# Nanobody mutations against the kinase RsbW

The target is the serine/threonine-protein kinase RsbW from the Rhizobium/Agrobacterium group.

Target sequence: MRGDAAATVSVANDLEELERVNAMLSEFADQSGVSDGVRTAFLLVTEELLANTIRYGYDGGVQDTIEVTAEVKDGRPQLTLADGAKFYDITQPPRQPDEDVSLEDMEIGGLGLFLVHEYAEAISQTVEGGRNVTRITLKDLAE

Starting nanobody, numbered sequentially along the chain: EVQLVESGGGLVQAGGSLRLSCVASGISFSLHVMAWYRQPPGNERDWVATIIVDKTYYADSVKGRFTVSRDNAKNTLYLQMNSLEPEDTATYYCWDYVYRIWGQGTLVTVSS

Co-folded model of the target and the binder:
């Protein structure tokens, strides 16, 4: 069925929560009928953004709930993250992958925001009600 | 369930060429971030090349000699290796960033 679709999950600021987010995104991609390329974009962009936020956005011991929303709106795949982390500007040009990339650098978040920019058509960040809101329009990858 | 299987390794003389393949089974890896690594005998695994969407990146030691590419319809990642040197001797592995899985590796031996 063509039309708008959305799914939301709220998770703790803990890397172990990535499994729950990935499960939601996979189910959303199945139900919404997006292409394999768009499915890949949802999974990779969300994982990199969450990993970045969790690793760098909180002082030790600080607890938060992060909202992740995946949606297709007017045929456009969109991702929204809302969190109480310290603001981190992700719109700046990313570093390219280092030529001496180790196995540890290829783990979660290892490619950093470079990967996010390769899959995103548009990125905006705002602060709404004291929370960071990051909105990503994903590239419409046909494959 | 998802597996990566490398092939195309073997013995080759210095200056020669080989093409490695990495075939995914069990699921599509269309447009996944994929990489090649290599592990020389007695050494740690080193990065060789990465493909992200349609862009490719290479370690300095292989730039101009190696080319990574993929055929999404065949679920296959390739590494074309030209002008091989004895220092390229290693077991070559492919890596899928989405599934966080390695292939089993294919041995390349470059003789003088």
């Amino acid at each position: 069925m063509r039309g708008d679709a959305a799914a939301t999950v709220s998770v703790a600021n803990d890397l172990e929560e990535l499994e729950r987010v990935n499960a939601m995104l996979s189910e959303f991609a199945d139900q919404s009928g997006v292409s394999d390329g768009v499915r890949t974009a949802f999974l990779l962009v969300t994982e990199e953004l969450l990993a970045n936020t969790i690793r760098y956005g909180y002082d030790g011991g600080v607890q938060d709930t992060i909202e992740v929303t995946a949606e297709v709106k007017d045929g456009r795949p969109q991702l929204t993250l809302a969190d109480g982390a310290k603001f981190y500007d992700i719109t700046q040009p990313p570093r390219q992958p280092d030529e001496d990339v180790s196995l540890e650098d290829m783990e979660i978040g290892g490619l950093g925001l470079f990967l996010v920019h390769e899959y995103a058509e548009a990125i905006s960040q705002t602060v709404e009600g004291g929370r960071n809101v990051t909105r990503i329009t994903l590239k419409d990858l046909a494959e | 369930e998802v597996q990566l299987v490398e092939s195309g390794g073997g013995l080759v003389q210095a200056g020669g060429s080989l093409r490695l393949s990495c075939v995914a089974s069990g699921i599509s890896f269309s447009l996944h971030v994929m990489a090649w690594y290599r592990q020389p005998p007695g050494n740690e695994r080193d990065w060789v090349a990465t493909i992200i969407v349609d862009k490719t990146y290479y370690a300095d030691s292989v730039k101009g000699r190696f080319t990574v590419s993929r055929d999404n319809a065949k679920n296959t990642l390739y590494l074309q290796m030209n002008s091989l040197e004895p220092e390229d001797t290693a077991t070559y592995y492919c890596w899928d960033y989405v599934y966080r899985i390695w292939g089993q590796g294919t041995l390349v031996t470059v003789s003088s």

All structures here are models, and every statement about binding is a prediction drawn from them rather than a measurement.

## Y97K

Problem: What happens when tyrosine 97, in the nanobody's CDR3, becomes lysine?

Solution: Y97K is a better predicted binder than the starting sequence and becomes the working design. The tyrosine hydrogen-bonds to target E48 and to the backbone of E107, G109 and G110. Lysine keeps the G109 bond, still lies against target L44 and L111, trades M106 for L115, and forms salt bridges with E47 and E48. A long, positive side chain probably suits this mixture of leucines and acids.

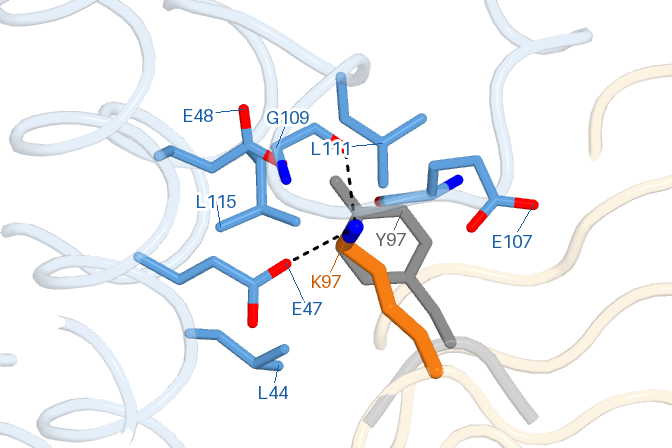
Y97K among target L44, E47, E48, G109, L111 and L115, with the old side chain gray, the new one orange and target residues blue. Each close-up shows one of several predicted models, with close polar atoms joined by dashes; the text counts only contacts that most of the models share.

## V98L

Problem: How does leucine compare with valine at the next CDR3 position?

Solution: V98L is expected to enhance affinity, and it joins the working design. Valine meets only L44 on the target helix, whereas leucine reaches both L43 and L44. The extra carbon plausibly covers more of this hydrophobic patch.

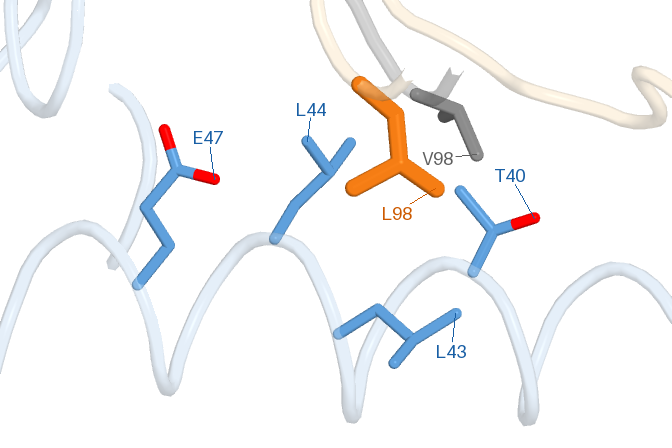
V98L with target T40, L43, L44 and E47.

## I27L

Problem: Does it matter whether CDR1 position 27 holds isoleucine or leucine?

Solution: I27L is predicted to be tolerated, with no clear gain, so isoleucine stays. It only grazes target R39, and leucine makes no consistent contact. This position seems too peripheral for such a conservative swap to register.

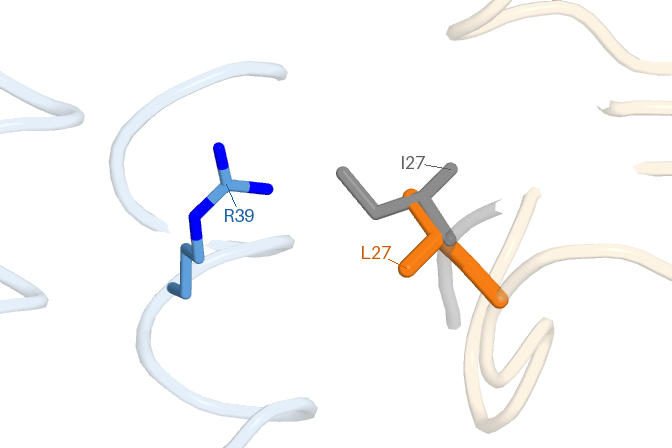
I27L with target R39.

## K55H

Problem: What is the effect of histidine in place of lysine 55 in CDR2?

Solution: K55H underperforms in silico and is set aside. Lysine forms a salt bridge with target E118, while histidine, which is mostly uncharged at neutral pH, offers a hydrogen bond instead. Binder V53 also loses contact with target L141. Although a like-charge encounter between binder D54 and E118 disappears, that apparently does not repay the lost ion pair.

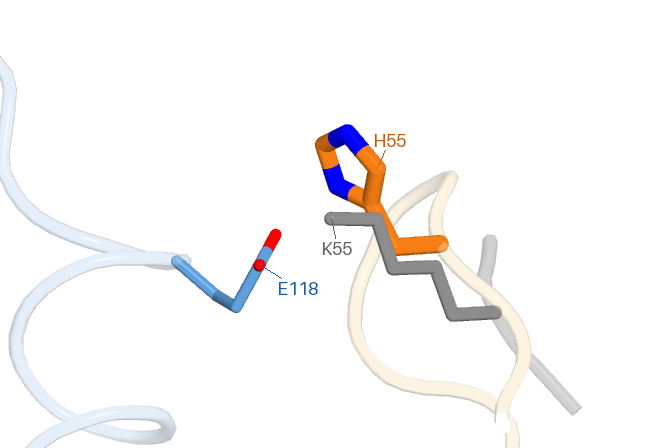
K55H with target E118.

## T50Y

Problem: How does the design respond to tyrosine at CDR2 position 50?

Solution: Predicted binding is essentially unchanged with T50Y, and the working design keeps threonine. Threonine just brushes target M106, whereas the aromatic ring rests against P97, M106 and L111. However, binder K97 loses its salt bridge to target E48, and binder H32 parts from target T40. The gains and losses may cancel.

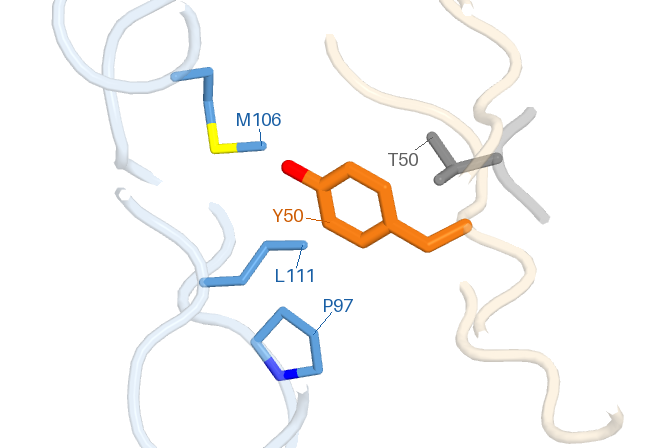
T50Y with target P97, M106 and L111.

## R100Y

Problem: What follows from exchanging arginine 100 in CDR3 for tyrosine?

Solution: R100Y is computed to be neutral and is not adopted. Arginine forms a salt bridge with target E47 and leans on I108. Tyrosine hydrogen-bonds to E47 and lies along E47, E107 and I108, while binder W102 loses touch with target L103. The broader contact seems to make up for the missing charge.

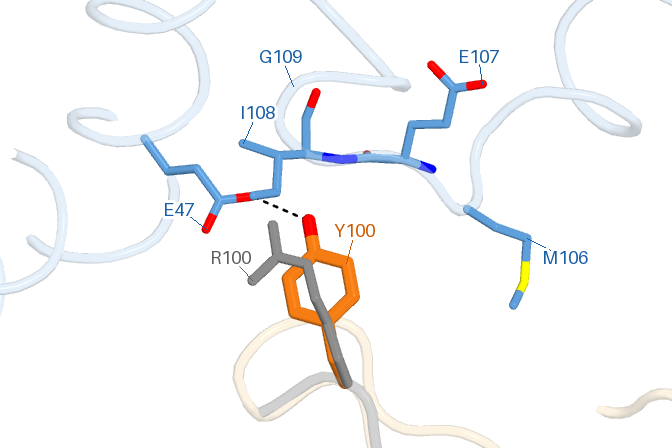
R100Y with target E47, M106, E107, I108 and G109.

## S28L

Problem: How does leucine fare in place of serine 28 in CDR1?

Solution: S28L is expected to reduce affinity, so serine remains. Serine sits against target D36 and hydrogen-bonds to it. Leucine has no hydroxyl to offer and hardly meets the aspartate, and binder I52 also loses target L111. A small polar group is probably the better partner for this acid.

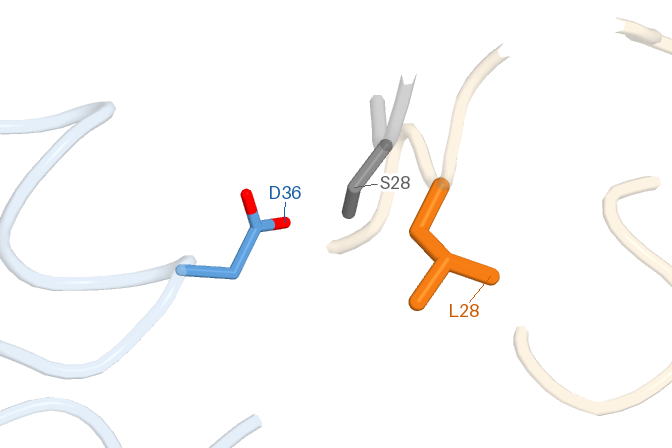
S28L with target D36.

## K97H

Problem: What does histidine do at CDR3 position 97, now a lysine?

Solution: The K97H mutant is a poorer predicted binder and is dropped. In the working design, lysine pairs with target E48 and contacts L111 and L115. Histidine touches M106 and L111 but makes no salt bridge, and binder Y37 loses target L103. The ring likely lacks the charge and reach to engage E48 as lysine does.

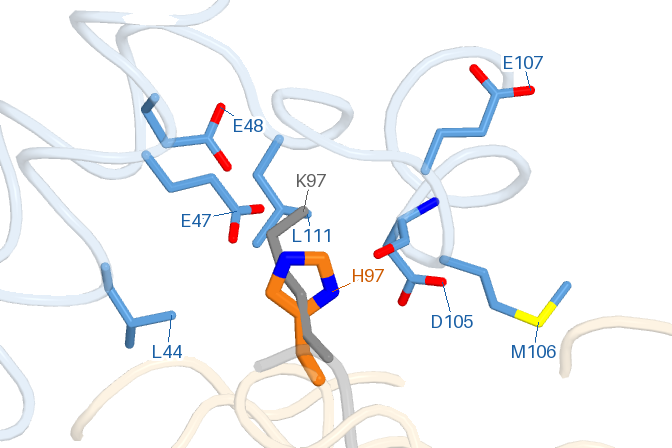
K97H with target L44, E47, E48, M106 and L111.

## V33I

Problem: What comes of changing valine 33 in CDR1 to isoleucine?

Solution: V33I is computed to be unfavorable, and valine is retained. Valine lightly touches target L44, L111, L115 and Y119, and isoleucine meets them all more fully. Binder framework residues Y37, R45 and W47 gain contacts too, but binder H32 loses target T40 and binder I52 loses target L111. The contacts do not clearly explain the result, though the added bulk may shift the surrounding fit.

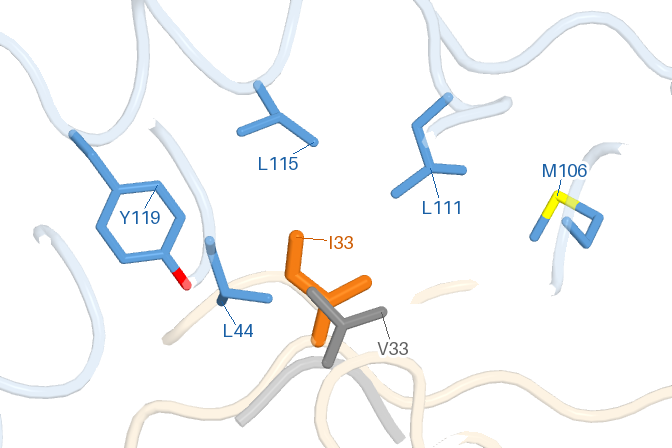
V33I with target L44, M106, L111, L115 and Y119.

## K97N

Problem: How does asparagine compare with lysine at position 97 of CDR3?

Solution: K97N is predicted to be damaging, so the working design keeps lysine. The salt bridge to target E48 and the contacts with L111 and L115 all vanish, leaving only a glancing touch on L44. Asparagine is polar, but it appears that this site calls for length and positive charge as well.

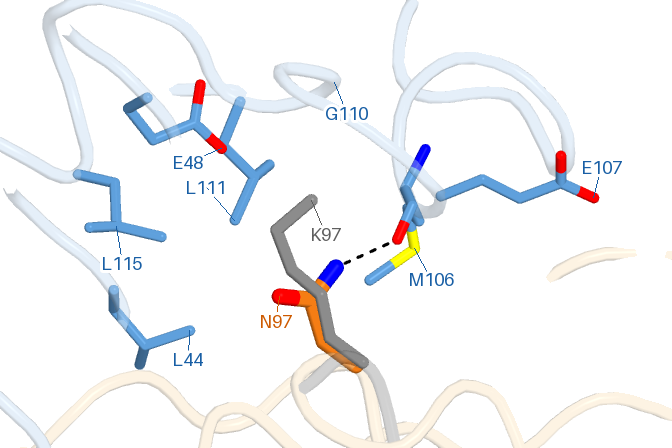
K97N with target L44, E48, L111 and L115.

## W95F

Problem: What happens if tryptophan 95, at the start of CDR3, becomes phenylalanine?

Solution: W95F underperforms the working design in silico and is not kept. Both rings contact target M106, and phenylalanine adds E107. Elsewhere, binder S30 gains target E143 and binder Y37 moves from target L103 to M106, while binder L31 and H32 lose target G37 and T40. The local contacts give no obvious reason for the decline, which may instead reflect the altered seating of CDR1.

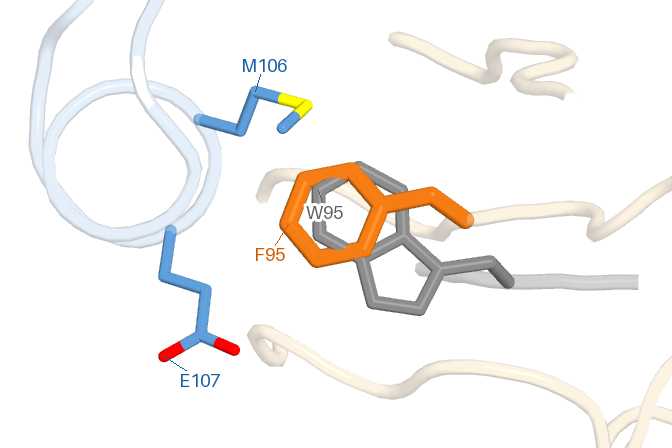
W95F with target M106 and E107.

## L98R

Problem: What is the effect of arginine in place of leucine 98 in CDR3?

Solution: L98R is a far poorer predicted binder, and leucine stays. Arginine gives up the contacts with target L43 and L44 and brings its positive charge close to target R39. Binder H32, I52 and V53 also lose contacts, although V33 and R45 gain some. Lost hydrophobic burial and charge repulsion probably compound each other, even though a positive charge is favored just one position away.

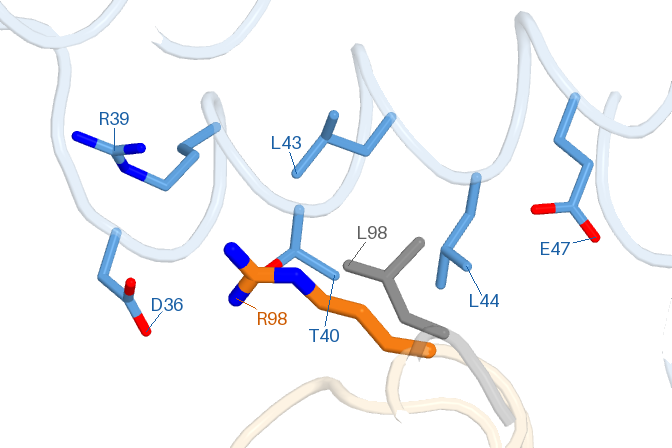
L98R with target R39, T40, L43, L44 and E47.

## S30H

Problem: How does histidine compare with serine at CDR1 position 30?

Solution: S30H leaves expected affinity about where it was, so serine is carried forward. Both residues make a backbone hydrogen bond with target T40, and histidine also rests against target E143. The shared bond seems indifferent to the swap, and the added contact brings no evident benefit.

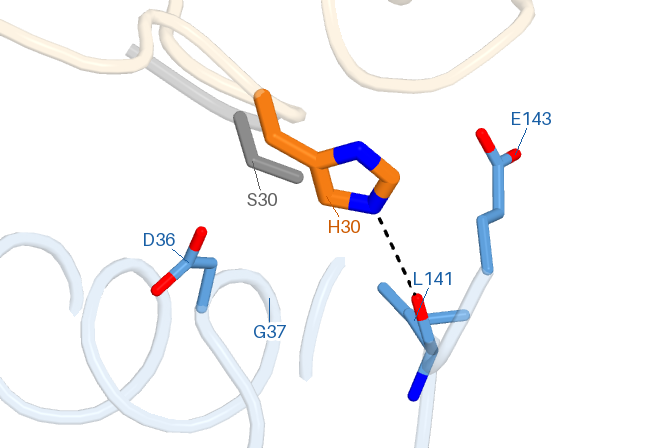
S30H with target D36, G37, L141 and E143.

## Y57V

Problem: What does valine do in place of tyrosine 57 in CDR2?

Solution: Y57V is predicted to be tolerated but offers no advantage, and tyrosine remains. Each side chain contacts target P97 and F114. A smaller hydrophobic group appears sufficient here, with no special need for the ring or its hydroxyl.

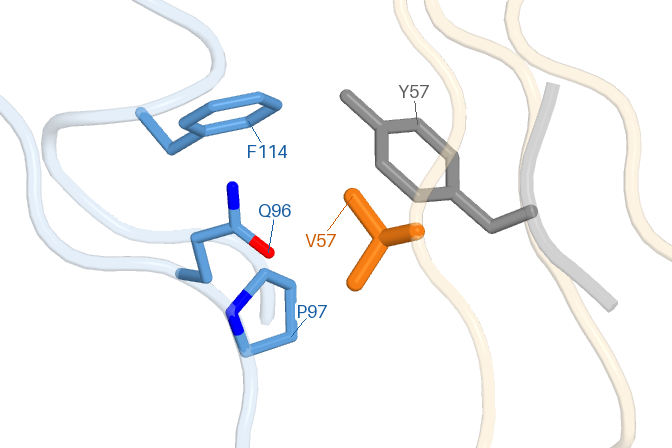
Y57V with target Q96, P97 and F114.

## L31F

Problem: What follows from replacing leucine 31 in CDR1 with phenylalanine?

Solution: L31F is computed to be favorable and enters the working design alongside Y97K/V98L. Leucine lies between G37 on a target helix and L141 on a target loop, with its backbone hydrogen-bonded to target Y119. Phenylalanine preserves all of this and extends to target A142. The broad ring probably fills the space more completely, even though binder V53 loses its own contact with L141.

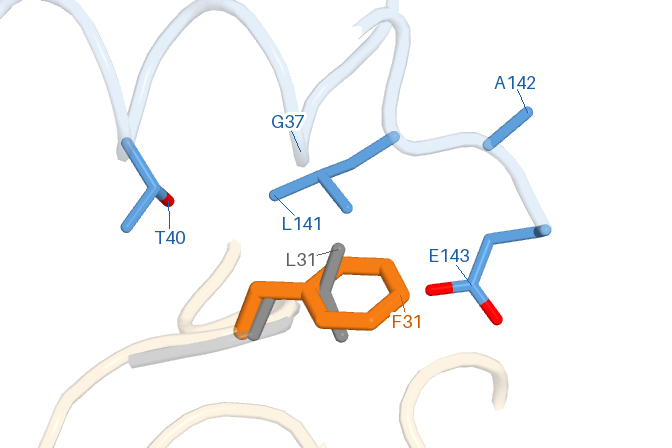
L31F with target G37, T40, L141, A142 and E143.

## L98V

Problem: With F31 in place, what happens when CDR3 position 98 returns to valine?

Solution: The L98V mutant is expected to bind more weakly, so leucine is retained. Valine holds on to target L44 but no longer reaches L43, and binder S28 loses some contact with target D36. This mirrors V98L and supports the inference that the site rewards a hydrophobic side chain long enough to span both leucines.

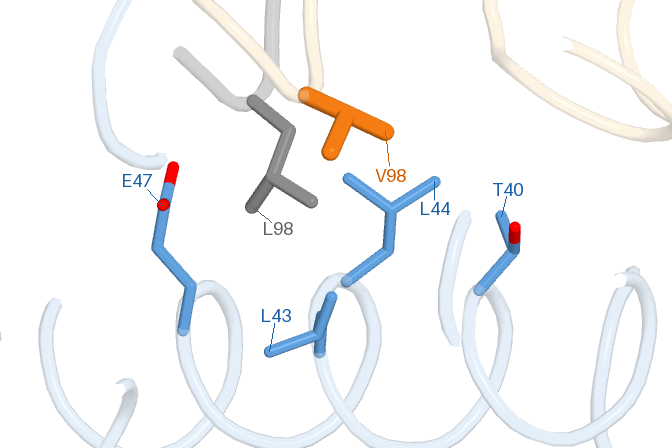
L98V with target T40, L43, L44 and E47.

## K97R

Problem: How does arginine compare with lysine at CDR3 position 97?

Solution: K97R outperforms the working design in silico and replaces it. Arginine keeps the salt bridge to target E48 and the contact with L115. It gives up lysine's contacts with M106 and L111 and its hydrogen bonds to the backbone of M106 and E107, while binder I52 shifts from target L111 to L115. These changes alone do not explain the gain. The flat guanidinium group may simply pair with E48 in a better geometry.

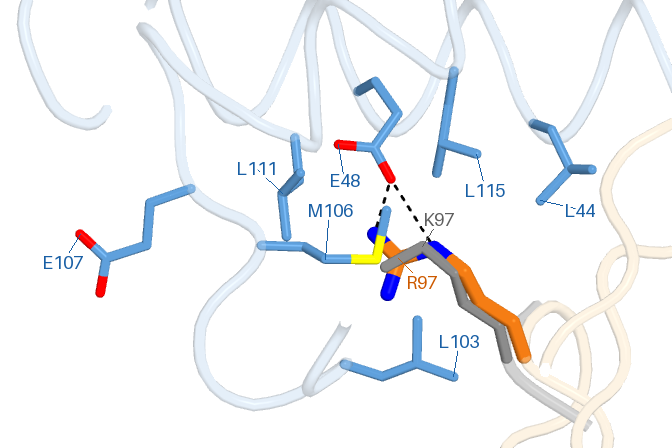
K97R with target L44, E48, M106, E107, L111 and L115.

## The final design: L31F/Y97R/V98L

The best design overall carries L31F/Y97R/V98L. It is a far better predicted binder than the starting nanobody, and its interface is modeled with confidence.

Final sequence: EVQLVESGGGLVQAGGSLRLSCVASGISFSFHVMAWYRQPPGNERDWVATIIVDKTYYADSVKGRFTVSRDNAKNTLYLQMNSLEPEDTATYYCWDRLYRIWGQGTLVTVSS

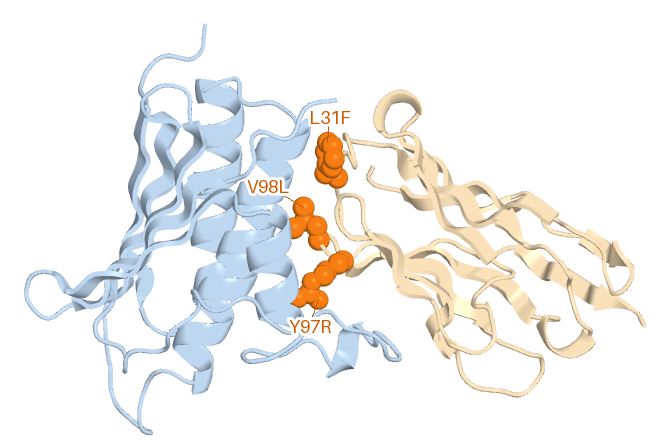
The whole final complex, with the target pale blue, the binder pale orange and the side chains that differ from the start as orange spheres.

## What this target wants from a binder

In CDR3, the predictions favor a long, positive side chain at position 97 to pair with target E48, with arginine ahead of lysine and lysine ahead of tyrosine, histidine and asparagine. Position 98 prefers leucine, which covers target L43 and L44. Tryptophan is favored over phenylalanine at 95, while arginine and tyrosine serve about equally at 100, beside target E47.

In CDR1, they favor serine at 28 to hydrogen-bond with target D36, phenylalanine at 31 against target G37, L141 and A142, and valine at 33 near target Y119. In CDR2, they favor lysine at 55 opposite target E118. Binder I52 and V53 also contact that helix in the model, though neither is mutated here. Positions 27, 30, 50 and 57 each accept the substitution tried without a predicted gain.

Above all, the predictions argue against arginine at 98, near target R39. They also discourage giving up the positive charge at 55 or 97, putting leucine at 28, or enlarging 33 to isoleucine. Additional contacts do not by themselves improve predicted binding, and the favored changes are those that match charge or shape to a particular patch of the target.